# Mutating a nanobody against methyltransferase type 11

The target is methyltransferase type 11 from Bacteroidota, possibly a single domain of it: MKTVEIFKTDVRDEKNACKIIKFLLAKYNNVYKINFDLEDEDNILRVEANRTEIKIRDIIQTVVGLGYRCERIK

The starting nanobody, numbered sequentially along its chain: QVQLVESGGGLVQPGGSLRLSCAASGSSISNIVVGWYRQAPGEQRESVASMALFGLILYADSVKGRFTISRDNAKNTVALQMNSLKPEDTAVYYCHARRATSDSRVDYWGQGTQVTVSS

Predicted complex (target, then binder):
């Protein structure tokens, strides 16, 4: 079963978004599919998992620790 | 709430080295993003180096292998070691700190220190 979580961020730059994706993939051992939609006004971070828990609080704390806002969107 | 003061700028010949230092006060920098930006005349301010939490360090492509950022949490300072300096490194260098939460972001800037690389 696939689950998806989306987060509002203030990541605006594709270069920084790519670096954040690489960092998150490495941190979570590549178990998630991760992308940004920077054309969305909320600079959406999308995390998809297949049959594994999405560690929502940890993702938020990590993105915040990288210096960006990160709020879960239902 | 965080005050940043840079030092260590100056005039140096091409190929030389400088070490910039940034003293932070008001709050600890141990749990926030710190970095260095620079701005040459007529240019936009650009990121040179940043150090986030979790050991993530980023450099501009133009300075990789030549510049090294470091943080001393006990002294509440940030440093930028600049080696193999080139004329294109001439700029005002700014210490930067960023505190983020899930729904807010605050940036703190120093007043800048001039670095001039010229024969």

Every structure and binding effect described here is a computed prediction, and nothing has been measured.

## Ser104 to Trp

What happens when little Ser104, in the binder's CDR3, becomes Trp?

Prediction: The candidate ranks lower than the starting design, which remains the current lead. Both side chains only graze target Arg69, so the large ring finds little to cover. Meanwhile binder Ala100 loses its packing against target Tyr68, which may explain the cost.

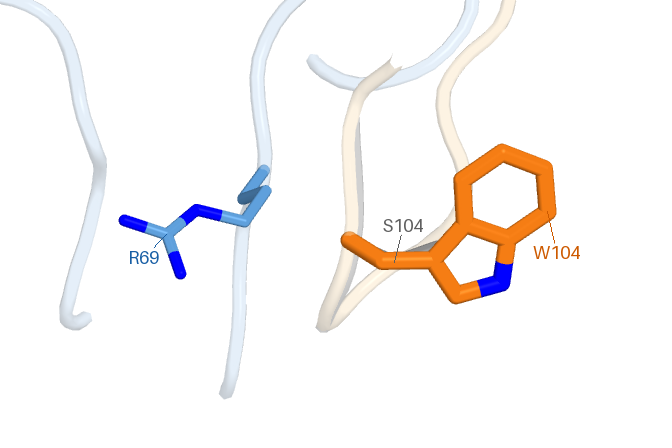
Ser104 to Trp beside target Arg69, with the old side chain gray, the new one orange and the target blue. Throughout, dashed lines are the polar contacts of just the one model drawn; some don't hold up in repeat predictions, and the text doesn't count them.

## Val33 to Glu, Leu58 to Asp, Arg98 to Lys

How does the binder fare with one mutation in each CDR: Val33 to Glu, Leu58 to Asp and Arg98 to Lys?

Prediction: A large predicted loss. The original residues rest against target Leu66, Lys19 and Gly67, respectively, and the candidate has no reliable placement. An acid near Lys19 sounds attractive, but a charge beside oily Leu66 may be costly. No single mutation can be blamed.

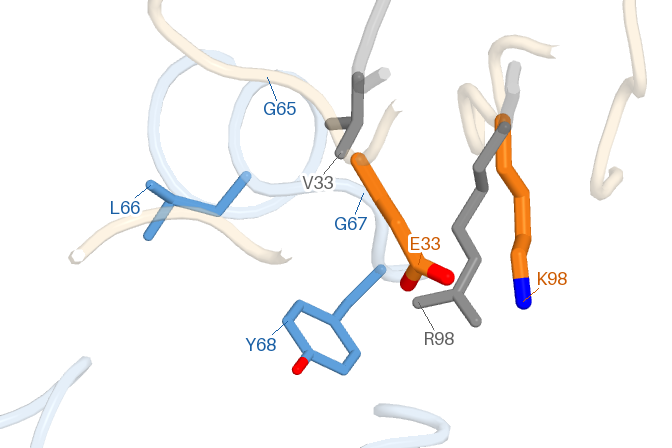
Arg98 to Lys and Val33 to Glu, with target Gly65, Leu66, Gly67 and Tyr68.

## Ala52 to Val, Phe54 to Tyr, Ser102 to Lys

What if Ala52 to Val and Phe54 to Tyr in CDR2 accompany Ser102 to Lys in CDR3?

Prediction: This is expected to be a much weaker binder. In the current lead, Ala52 touches target Leu66, Phe54 lies against target Phe23, Thr62 and Gly65, and Ser102 shares a backbone hydrogen bond with target Cys70. The new contacts are uncertain, though the added bulk could crowd CDR2.

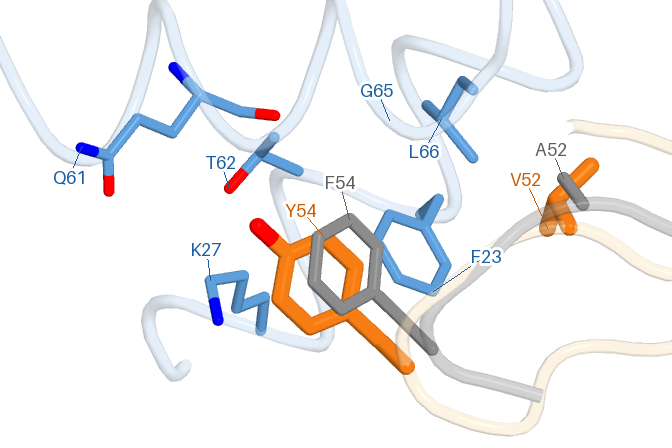
Phe54 to Tyr and Ala52 to Val, near target Phe23, Thr62, Gly65 and Leu66.

## Leu53 to His

What does Leu53 to His do in CDR2?

Prediction: The candidate is predicted to bind more weakly. Leu53 both nestles against target Gly65 and hydrogen bonds to it through the backbone. His could make the same bond, but the model settles on no clear complex. Perhaps a polar ring fits less well over the glycine.

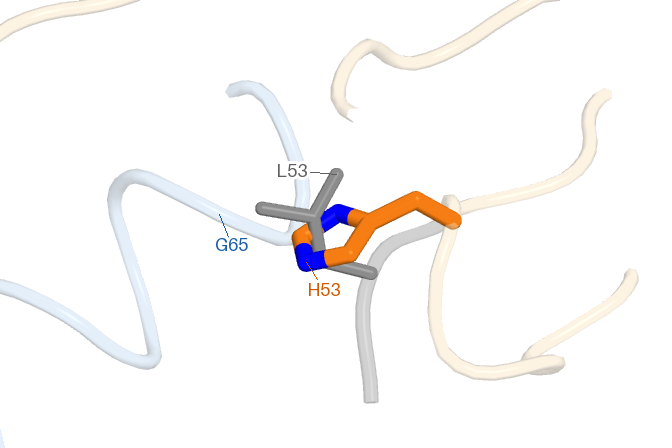
Leu53 to His beside target Gly65.

## Arg98 to Ser, Ser102 to Trp, Ser104 to Trp

Suppose CDR3 takes Arg98 to Ser, Ser102 to Trp and Ser104 to Trp: which way does it go?

Prediction: It ranks far lower. The old residues meet target Gly67, Cys70 and, faintly, Arg69, while their replacements cannot be placed with confidence. Trp104 is already unfavorable alone, and shortening Arg98 may also remove useful packing.

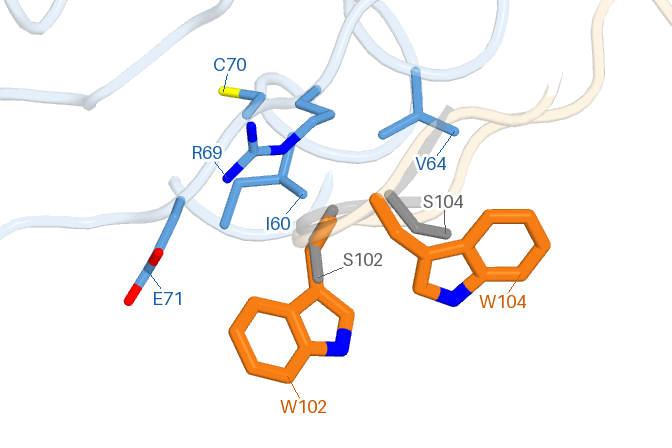
Ser102 to Trp and Ser104 to Trp, with target Ile60, Val64, Arg69, Cys70 and Glu71.

## Leu53 to Tyr, Ala100 to Ser, Asp103 to Glu

What would you expect from Leu53 to Tyr in CDR2, with Ala100 to Ser and Asp103 to Glu in CDR3?

Prediction: By the model, this candidate is less likely to bind, and its position is unresolved. In the current lead, Leu53 covers target Gly65, Ala100 sits against target Gly67 and Tyr68, and Asp103 lies close to target Glu71. Glu103 keeps the negative charge, so it presumably leaves any repulsion unrelieved.

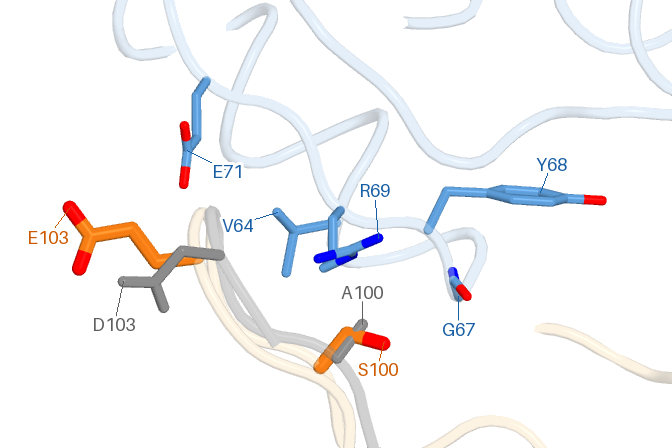
Ala100 to Ser and Asp103 to Glu, near target Gly67, Tyr68 and Glu71.

## Leu53 to Gln, Thr101 to Tyr, Arg105 to Asp

How about Leu53 to Gln, joined by Thr101 to Tyr and Arg105 to Asp in CDR3?

Prediction: Binding is predicted to be much weaker, with no dependable complex. Arg105 forms a salt bridge with target Asp10, which an Asp would probably repel. The mutations also alter Leu53 over target Gly65 and enlarge Thr101, which only brushes target Val64 and Tyr68 through Cys70, so the cause may be shared.

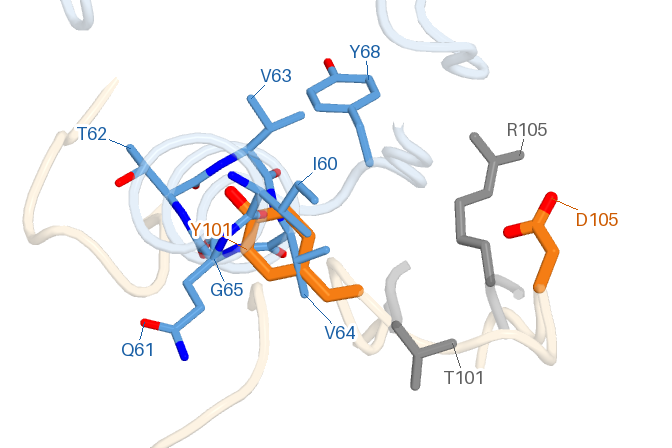
Thr101 to Tyr and Arg105 to Asp, overlaid on the current lead's pose, with target Ile60 through Gly65 and Tyr68.

## Leu56 to Val

What follows from trimming a carbon in CDR2, with Leu56 to Val?

Prediction: The ranking is essentially unchanged, and the current lead keeps Leu. Val still reaches target Phe23 and Leu66, apparently preserving enough hydrophobic contact. Elsewhere, binder Val33 leaves target Leu66 and binder Asp61 loses its salt bridge with target Lys15, suggesting that neither contact is essential.

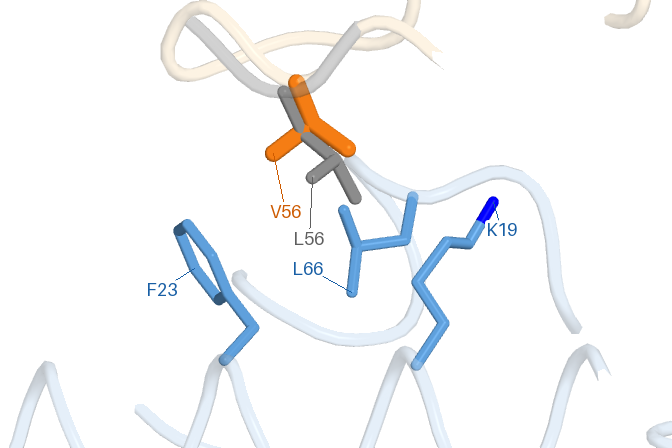
Leu56 to Val, with target Lys19, Phe23 and Leu66.

## Phe54 to Arg

What if a CDR2 ring gives way to a positive charge, with Phe54 to Arg?

Prediction: The candidate ranks far lower. The ring that covers target Phe23, Thr62 and Gly65 is gone, and no convincing arrangement emerges. A flexible, charged side chain is probably a poor partner for this largely nonpolar patch.

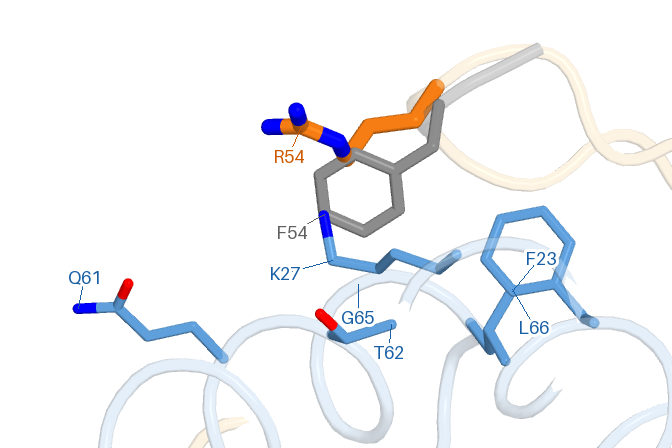
Phe54 to Arg, near target Phe23, Lys27, Thr62 and Gly65.

## Phe54 to Asp

And what of the opposite charge, Phe54 to Asp?

Prediction: A predicted loss, though milder than with Arg. Asp still touches target Phe23 and gains a salt bridge with target Lys27, but gives up the packing against Thr62 and Gly65. That lysine may explain why an acid costs less than a base, yet the bridge seems unable to replace the ring.

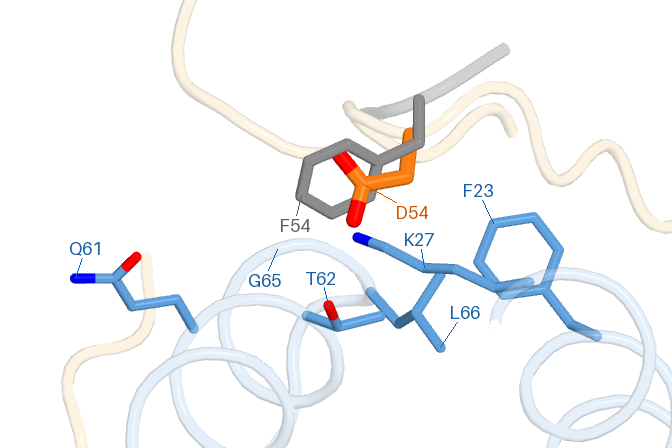
Phe54 to Asp, near target Phe23, Lys27, Thr62 and Gly65.

## Ala52 to Asp, Leu53 to Tyr, Ser104 to Thr

Where do Ala52 to Asp and Leu53 to Tyr in CDR2, plus Ser104 to Thr in CDR3, leave the binder?

Prediction: It is much less likely to bind, by the model, and cannot be reliably positioned. Ala52 and Leu53 normally lie against target Leu66 and Gly65, while Ser104 hardly reaches target Arg69. Burying an acid against leucine is a plausible penalty, although it is not tested alone.

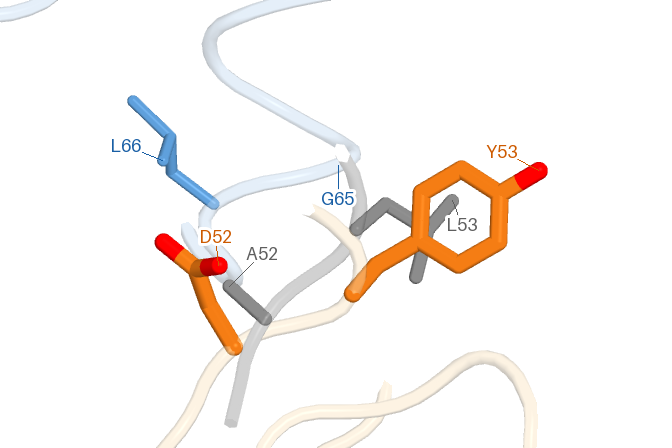
Ala52 to Asp and Leu53 to Tyr, with target Gly65 and Leu66.

## Ala100 to Leu

How does CDR3 respond to a larger hydrophobic side chain, Ala100 to Leu?

Prediction: The predicted loss is large. The methyl group of Ala100 tucks against target Gly67 and Tyr68, whereas the Leu candidate finds no trustworthy fit. There is probably too little room, so the branched side chain may push the loop away.

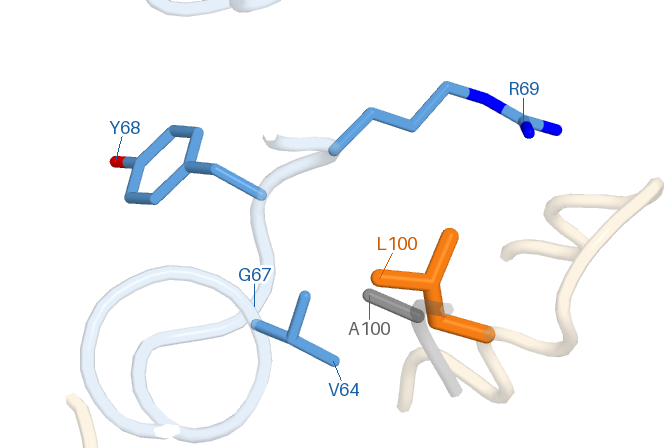
Ala100 to Leu, with target Val64, Gly67, Tyr68 and Arg69.

## Leu58 to Gly, Asp103 to Glu, Ser104 to Pro

What comes of combining Leu58 to Gly in CDR2 with Asp103 to Glu and Ser104 to Pro in CDR3?

Prediction: A far weaker binder is expected, and its contacts are unclear. Gly removes the side chain that leans on target Lys19, and Glu retains an acid where Asp103 faces target Glu71. Pro may reshape the loop where Ser104 skims target Arg69. These effects cannot be separated.

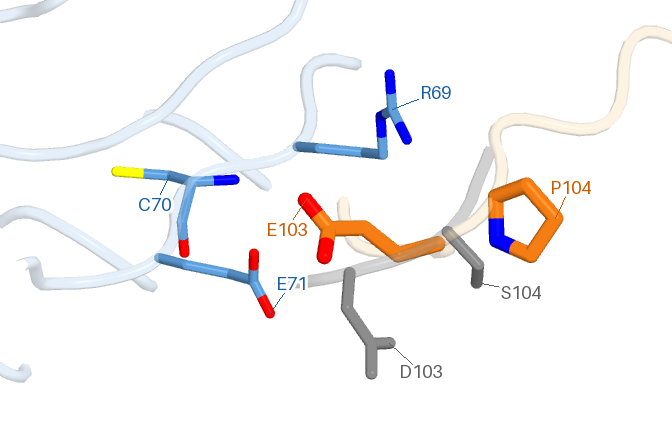
Asp103 to Glu and Ser104 to Pro, overlaid on the current lead's pose, with target Arg69, Cys70 and Glu71.

## Ser102 to Tyr

What does a ring do in the middle of CDR3, with Ser102 to Tyr?

Prediction: A predicted gain, and this candidate becomes the current lead. Tyr102 keeps the backbone hydrogen bond with target Cys70 and adds packing against target Glu71. Binder Asp103 now scarcely touches Glu71, so the benefit may come from the new packing, less repulsion between the acids, or both.

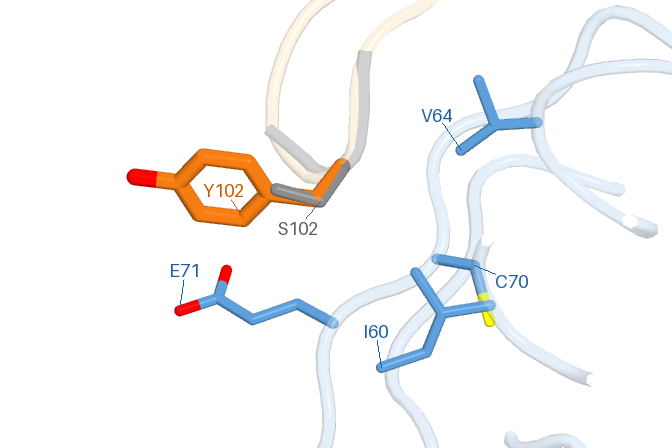
Ser102 to Tyr, with target Ile60, Val64, Cys70 and Glu71.

## Leu56 to Tyr, Tyr102 to Glu, Asp103 to Ile

From this lead, what happens with Leu56 to Tyr in CDR2, plus Tyr102 to Glu and Asp103 to Ile in CDR3?

Prediction: The candidate is predicted to bind more tightly, and all three mutations enter the current lead. Tyr56 meets target Phe23 and Leu66, just as Leu does. Glu102 retains the backbone bond with target Cys70, lies along target Ile60 and forms a salt bridge with target Arg57. Ile103 takes over the packing against target Glu71 from Tyr102.

In effect, the loop's negative charge moves from near a target acid to a target base. That is a plausible reason for the gain, but no mutation here is tested separately.

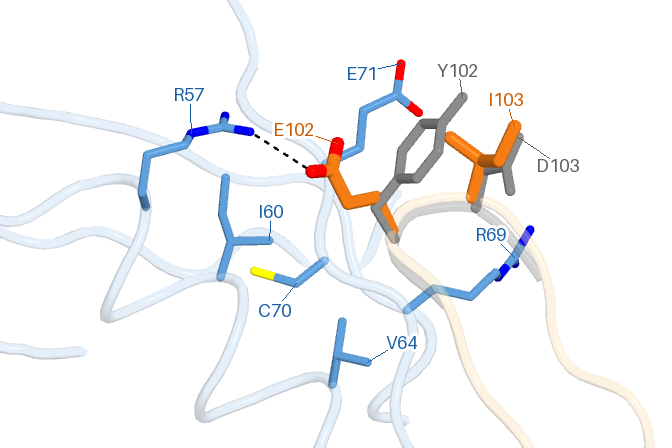
Tyr102 to Glu and Asp103 to Ile, near target Arg57, Ile60, Cys70 and Glu71.

## Thr101 to Trp, Ser104 to Gln, Arg105 to His

What if the flanking CDR3 residues change, with Thr101 to Trp, Ser104 to Gln and Arg105 to His?

Prediction: The candidate ranks far lower, so the current lead stands. Thr101 and Ser104 touch the target only lightly, while Arg105 pairs with target Asp10. No firm picture of the new complex emerges, but the shorter, mostly neutral His would probably lose that salt bridge, and Trp may be too bulky.

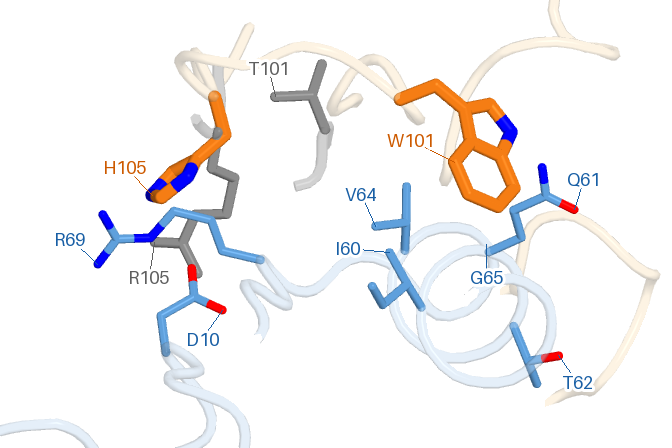
Thr101 to Trp and Arg105 to His, overlaid on the current lead's pose, with target Asp10, Ile60, Val64 and Arg69.

## The resulting design

The best design overall carries Leu56 to Tyr, Ser102 to Glu and Asp103 to Ile. It ranks far higher than the start, and its interface is predicted with moderate confidence.

Its sequence: QVQLVESGGGLVQPGGSLRLSCAASGSSISNIVVGWYRQAPGEQRESVASMALFGYILYADSVKGRFTISRDNAKNTVALQMNSLKPEDTAVYYCHARRATEISRVDYWGQGTQVTVSS

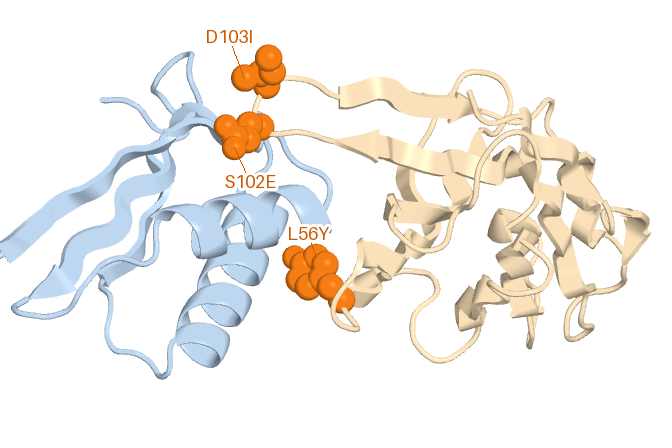
The whole final complex, with the target pale blue, the binder pale orange and the side chains that differ from the start as orange spheres.

## What does this target want from a binder?

In CDR2, the predictions favor hydrophobic or aromatic side chains over target Phe23, Gly65 and Leu66: a small Ala52, Leu53 with its backbone hydrogen bond, and the ring of Phe54. Binder position 56 is more forgiving, since Leu, Val and Tyr all reach the same patch. Leu58 rests against target Lys19, though it is never changed alone.

In CDR3, they favor a small Ala100 against target Gly67 and Tyr68, and a backbone bond from position 102 to target Cys70. Tyr suits that position, and the best combination has Glu102 reaching target Arg57, with uncharged Ile103 beside target Glu71. It also keeps Arg98, now hydrogen bonded to the backbone of target Gly67, and Arg105, paired with target Asp10.

Single mutations argue against a charge at binder position 54, His at 53, Leu at 100 and Trp at 104. With less certainty, the combined mutations argue against placing acids beside target Leu66 or Glu71, putting large rings at binder position 101, or replacing binder Arg98 or Arg105.